Nanobody mutations against a Legionella C-type lysozyme inhibitor domain

This site on a Legionella C-type lysozyme inhibitor domain-containing protein posed a problem of mixed chemistry. Hydrophobic side chains lay among several lysines and an aspartate, so a binder had to cover a nonpolar surface while accommodating the charges around it.

Target sequence: MKKIIILLLISSGCFADGYPNNITGLYKCKGSEIDTGLVFFCKMNIKKTQATYDVITKCNDGTFYLGTGIYDVVKHNLSLIFMNPKNKEETGVAMVDIKEDGTMTSVWTHLNKTTLGHMNCGKSFIAG

Starting nanobody: EVQLVESGGGLVQAGGSLRLSCVASGITIEDSNIAWYRQPPGNERDWVATIFRDFTEYADSVKGRFTVSRDNAKNTLYLQMNSLEPEDTATYYCWDAASDIWGQGTLVTVSS

Numbering runs sequentially along each chain and follows no antibody scheme. All structures and effects described here came from computation, and none was measured in an experiment.

The target's strands presented Ile56, Phe64, Leu66 and Met83 alongside Lys47, Asp54 and Lys58, and a loop added Pro85, Lys86 and Lys88. The starting nanobody met the strands mainly through CDR2, and the loop through CDR3 and framework residues Tyr37 and Trp47. Each step mutated the best design so far, called the parent sequence.

Step 1. Asp100→Arg was predicted to impair binding severely. This CDR3 aspartate had formed a salt bridge with target Lys88, and the mutant could not be placed reliably on the target. Putting a positive charge beside the lysine probably turned attraction into repulsion.

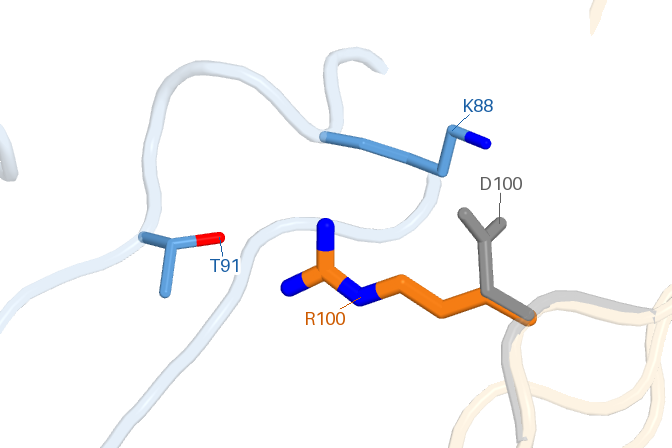
Asp100→Arg overlaid on the parent's pose near target Lys88 and Thr91, with the old side chain gray, the new one orange and target residues blue. Here and below, any dashes link polar atoms that lie close in one sampled model; the text follows the consensus of the predictions, so the two can differ.

Step 2. Phe52→Trp was predicted to improve binding. In CDR2, the phenylalanine had rested against target Asp54 and Leu66, and tryptophan kept both while also reaching Ile56. Its larger ring likely covered more of the hydrophobic strand surface. The mutant became the parent sequence.

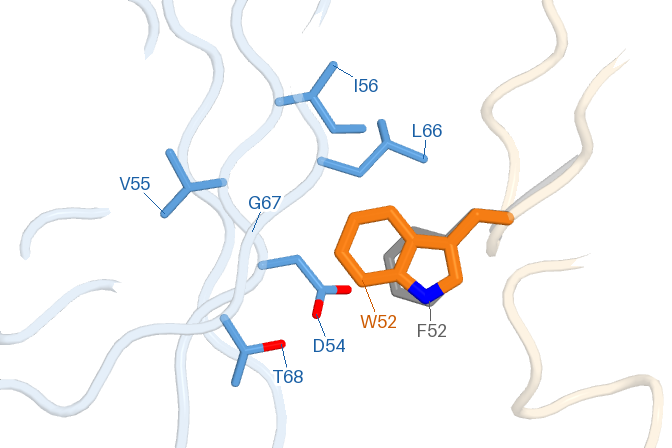
Phe52→Trp with target Asp54, Ile56 and Leu66.

Step 3. Arg53→Asp/Phe55→Leu/Asp100→Phe was computed to be highly unfavorable and gave no dependable model of the complex. It removed the salt bridges to target Asp54 and Lys88, along with the ring that had covered target Ile56, Phe64 and Leu66. The new Asp53 may also have repelled the target's aspartate, but the three effects could not be separated.

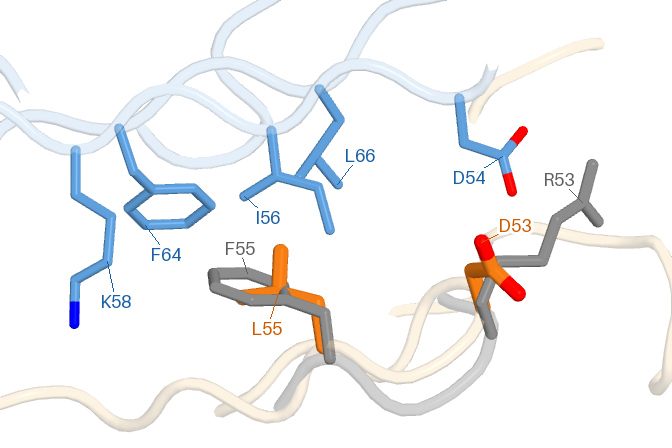
Arg53→Asp and Phe55→Leu overlaid on the parent's pose near target Asp54, Ile56, Phe64 and Leu66.

Step 4. With Trp52→Lys, predicted binding was sharply reduced. The ring's contacts with target Asp54, Ile56 and Leu66 gave way to an uncertain binding mode. Despite the nearby aspartate, a flexible, charged chain was apparently a poor substitute for a broad aromatic face.

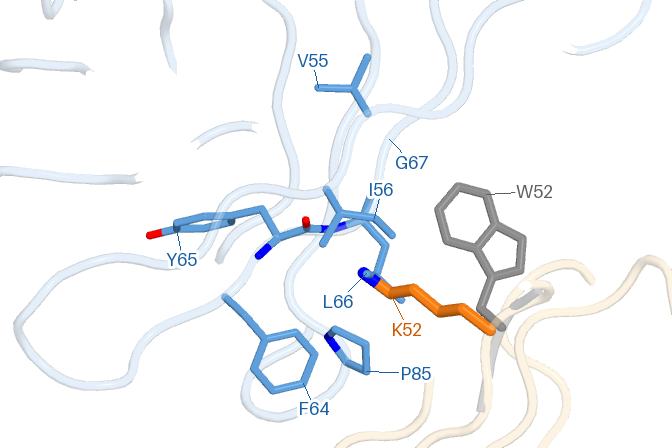
Trp52→Lys overlaid on the parent's pose near target Ile56, Phe64 and Leu66.

Step 5. Ser32→Ala was computed to be favorable. Neither residue at this CDR1 position touched the target consistently. Binder Thr50 regained a contact with target Phe64 seen in the starting design, but how the mutation helped remained unclear. Ala32 was carried forward.

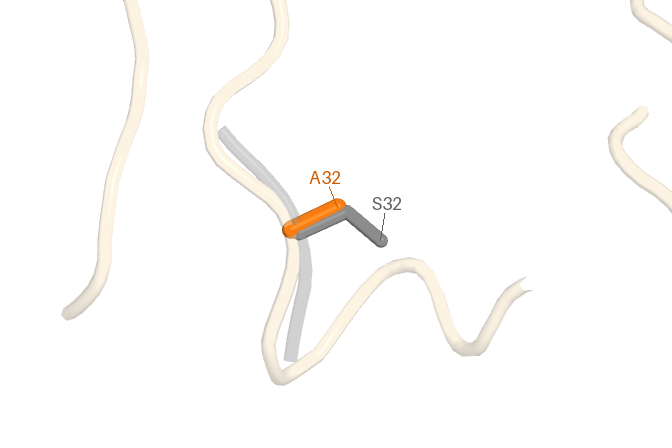
Ser32→Ala, with no target residue close enough to be drawn.

Step 6. Asp31→Thr/Ala32→Ser/Trp52→Phe was expected to hurt considerably, and its placement on the target was unreliable. Binder positions 31 and 32 had made no lasting contact, whereas Trp52 had lain against target Asp54, Ile56 and Leu66. Undoing both earlier gains plausibly contributed, though the share due to Thr31 was unknown.

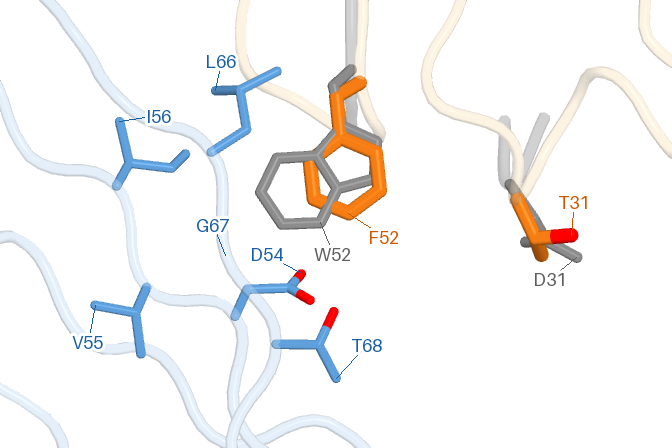
Trp52→Phe and Asp31→Thr, with target Asp54, Ile56 and Leu66.

Step 7. Predicted binding was improved by Asn33→Ile/Ile34→Met/Trp95→His. In CDR1, Asn33 had only grazed target Leu66, Met83 and Pro85, while isoleucine settled against them, a plausible match for that nonpolar patch. Position 34 had no steady contact before or after. In CDR3, His95 gave up the tryptophan's contacts with target Met83, Pro85 and Lys88. Binder Asp100 gained packing against Lys88, and binder Thr50 lost its contact with Pro85. No single mutation could be credited, and all three entered the parent sequence.

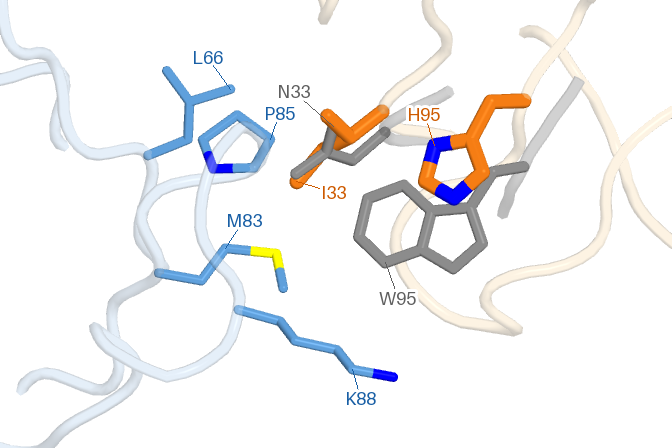
Asn33→Ile and Trp95→His with target Leu66, Met83, Pro85 and Lys88.

Step 8. Glu57→Gln was predicted to impair binding greatly, leaving no trustworthy pose. This CDR2 glutamate had paired with target Lys58 and leaned on Phe64. Because glutamine is nearly the same shape but neutral, the lost charge was the likely cause.

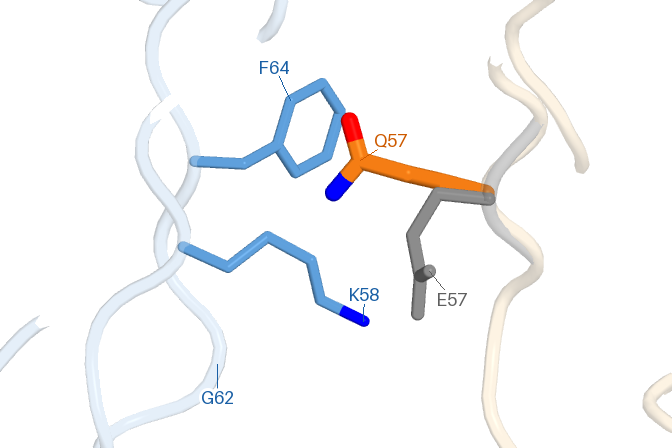
Glu57→Gln overlaid on the parent's pose near target Lys58 and Phe64.

Step 9. Ile33→Val/Phe55→His/Asp100→Asn reduced predicted binding. Valine kept target Leu66 and Met83 but fell short of Pro85. Histidine retained only target Ile56, losing Lys58, Phe64 and Leu66, and asparagine merely brushed Lys88 without a salt bridge. Binder Lys63 also came near the like charge of target Lys58. Any of these changes could have contributed.

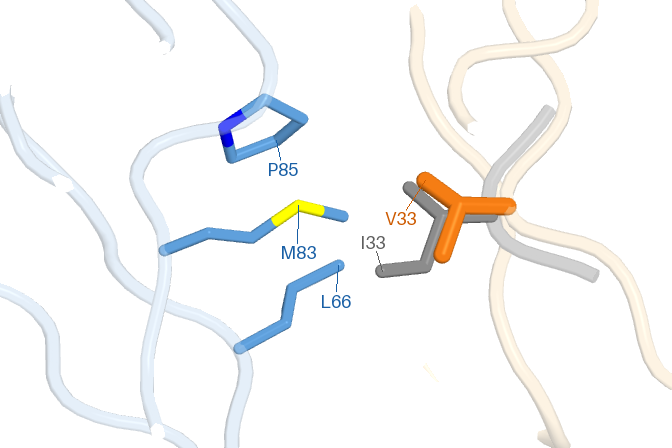
Ile33→Val with target Leu66, Met83 and Pro85.

Step 10. Trp52→Tyr/Phe55→His/Glu57→Arg was computed to be strongly unfavorable, and the complex could not be modelled with confidence. Both rings covering target Ile56 and Leu66 became smaller or more polar, while the partner of target Lys58 turned positive. Poorer packing and charge repulsion may both have played a part.

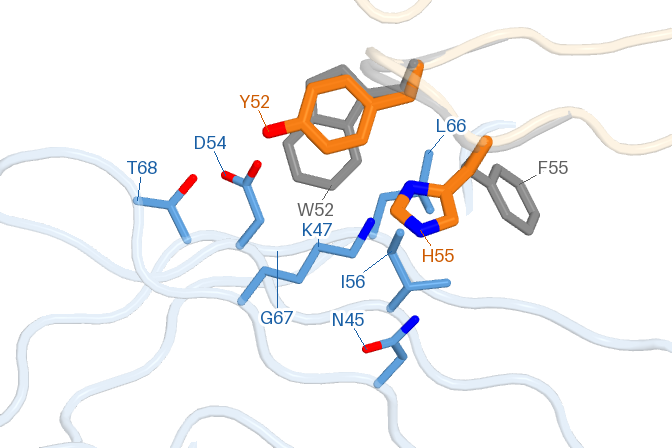
Trp52→Tyr and Phe55→His overlaid on the parent's pose near target Asp54, Ile56 and Leu66.

Step 11. Trp52→Gln was expected to hurt badly. Where tryptophan had spanned target Asp54, Ile56 and Leu66, glutamine only skimmed Leu66. Together with the lysine result, this suggested that the position needed a large, mostly nonpolar surface.

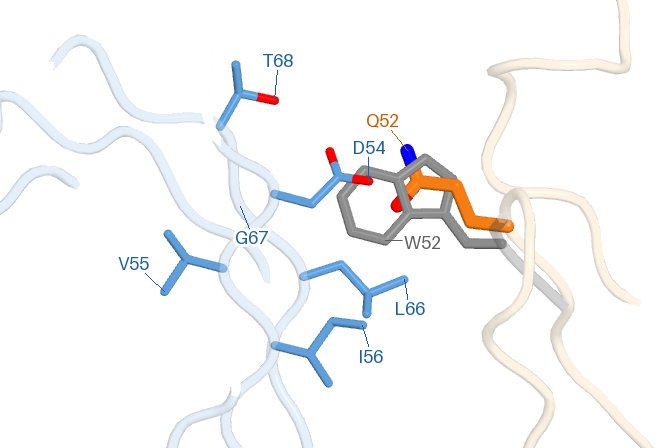
Trp52→Gln with target Asp54, Ile56 and Leu66.

Step 12. Predicted binding was much reduced by Thr50→Ala/Arg53→Met/Ala97→Ser, which yielded no settled pose. In CDR2, Thr50 had touched target Phe64 and Arg53 had paired with target Asp54, while CDR3 Ala97 had lightly met target Met83 and Pro85. The lost salt bridge was one possible cause, but it was not isolated here.

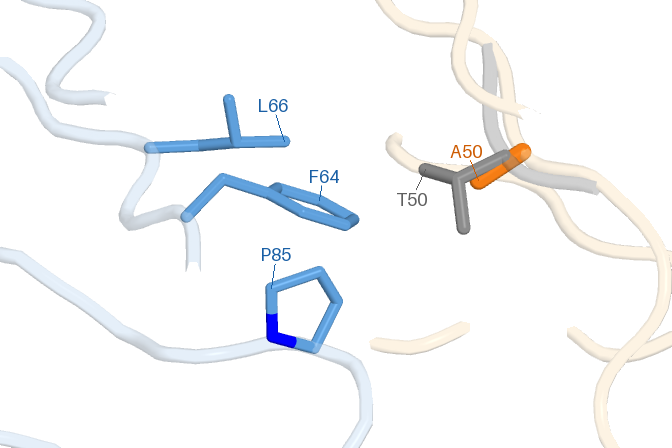
Thr50→Ala overlaid on the parent's pose near target Phe64, Leu66 and Pro85.

Step 13. Arg53→Tyr alone was predicted to impair binding severely, with the nanobody's position left uncertain. Arginine had both lain against target Asp54 and complemented its charge. Tyrosine offered bulk without charge, so the ion pair appeared to matter, consistent with the aspartate and methionine variants.

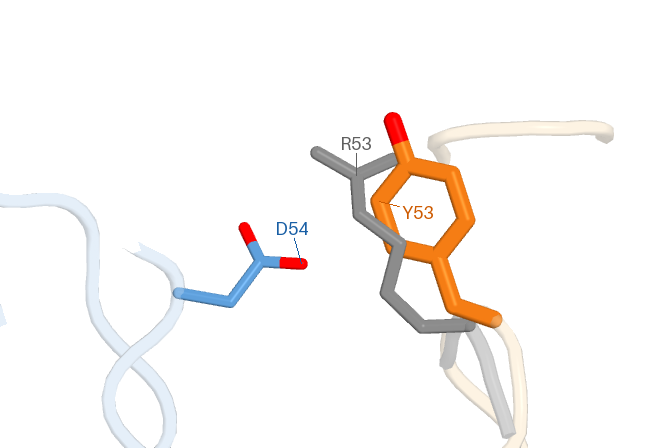
Arg53→Tyr overlaid on the parent's pose near target Asp54.

Step 14. Phe55→Val was computed to be very unfavorable. The CDR2 ring had stretched across target Ile56, Lys58, Phe64 and Leu66, but valine reached only Ile56. Binder Glu57 gained packing against Lys58, while binder Ile33 lost target Pro85. Valine was probably too small to fill the space.

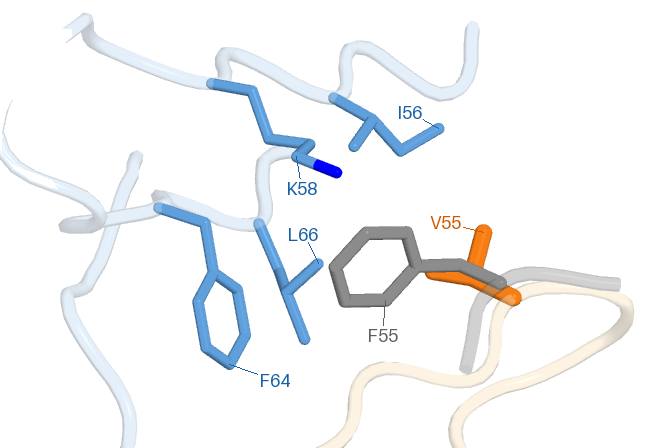
Phe55→Val with target Ile56, Lys58, Phe64 and Leu66.

Step 15. Phe55→Leu also reduced predicted binding greatly, and no reliable arrangement replaced the ring's contacts with target Ile56, Lys58, Phe64 and Leu66. Hydrophobicity alone seemed insufficient. Given the limited reach of histidine too, the position appeared to need a ring that was both broad and nonpolar.

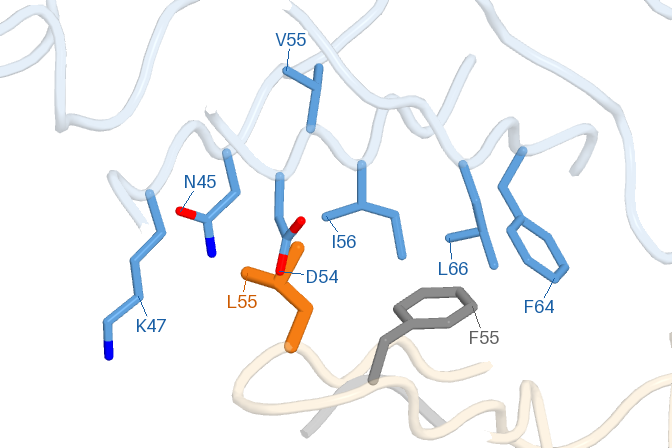
Phe55→Leu with target Ile56, Phe64 and Leu66.

Step 16. Asp54→Leu/Glu57→Asp/Asp100→Gly was expected to hurt. The binder's own Asp54, in CDR2, had formed a salt bridge with target Lys47, which leucine hardly touched. Glycine likewise gave up the bridge to target Lys88, whereas Asp57 preserved the pairing with target Lys58 and the contact with Phe64. Binder Lys63 again approached Lys58. Lost charge pairing may have explained the decline, though no mutation could be singled out.

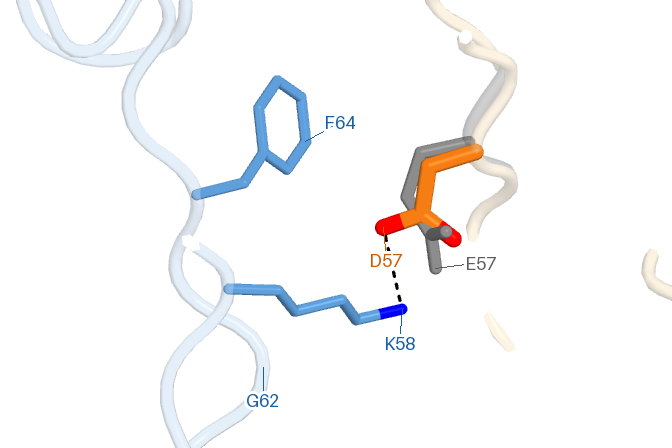
Glu57→Asp with target Lys58 and Phe64.

Step 17. With Asp100→Ser, predicted binding was essentially unchanged. A hydrogen bond to target Lys88 replaced the salt bridge and packing, suggesting that a small polar partner sufficed there. The parent sequence kept Asp100.

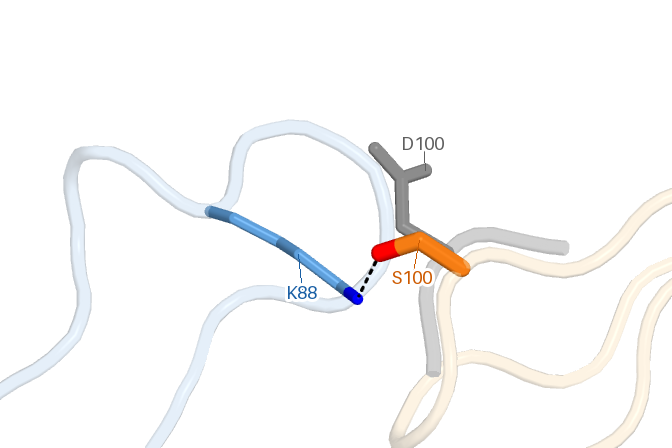
Asp100→Ser with target Lys88.

The best design was the one reached in step 7, carrying Ser32→Ala/Asn33→Ile/Ile34→Met/Phe52→Trp/Trp95→His. Its interface was modelled with confidence, and its predicted binding was greatly improved over the start.

Final nanobody: EVQLVESGGGLVQAGGSLRLSCVASGITIEDAIMAWYRQPPGNERDWVATIWRDFTEYADSVKGRFTVSRDNAKNTLYLQMNSLEPEDTATYYCHDAASDIWGQGTLVTVSS

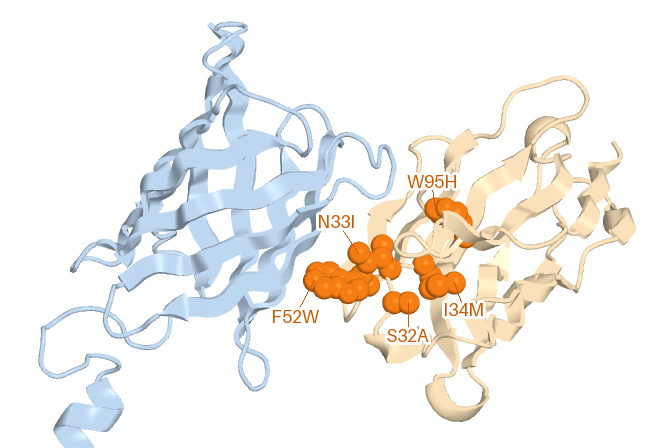
The whole final complex, with the target pale blue, the binder pale orange and side chains that differ from the start as orange spheres.

Overall, the predictions favored an aromatic CDR2 core flanked by complementary charges. Binder Trp52 and Phe55 covered the hydrophobic patch around target Ile56 and Leu66, with Phe55, Thr50 and framework Trp47 meeting target Phe64. The binder needed a positive residue at 53 for target Asp54 and an acidic one at 57 for target Lys58.

The favored design also had Ala32, a nonpolar Ile33 against target Leu66, Met83 and Pro85, and binder Asp54 paired with target Lys47, although the last two were never tested alone. Opposite target Lys88, binder position 100 accepted aspartate or serine. The predictions argued against smaller or more polar residues at binder positions 52 and 55, loss of charge at 53 or 57, and a positive side chain at 100.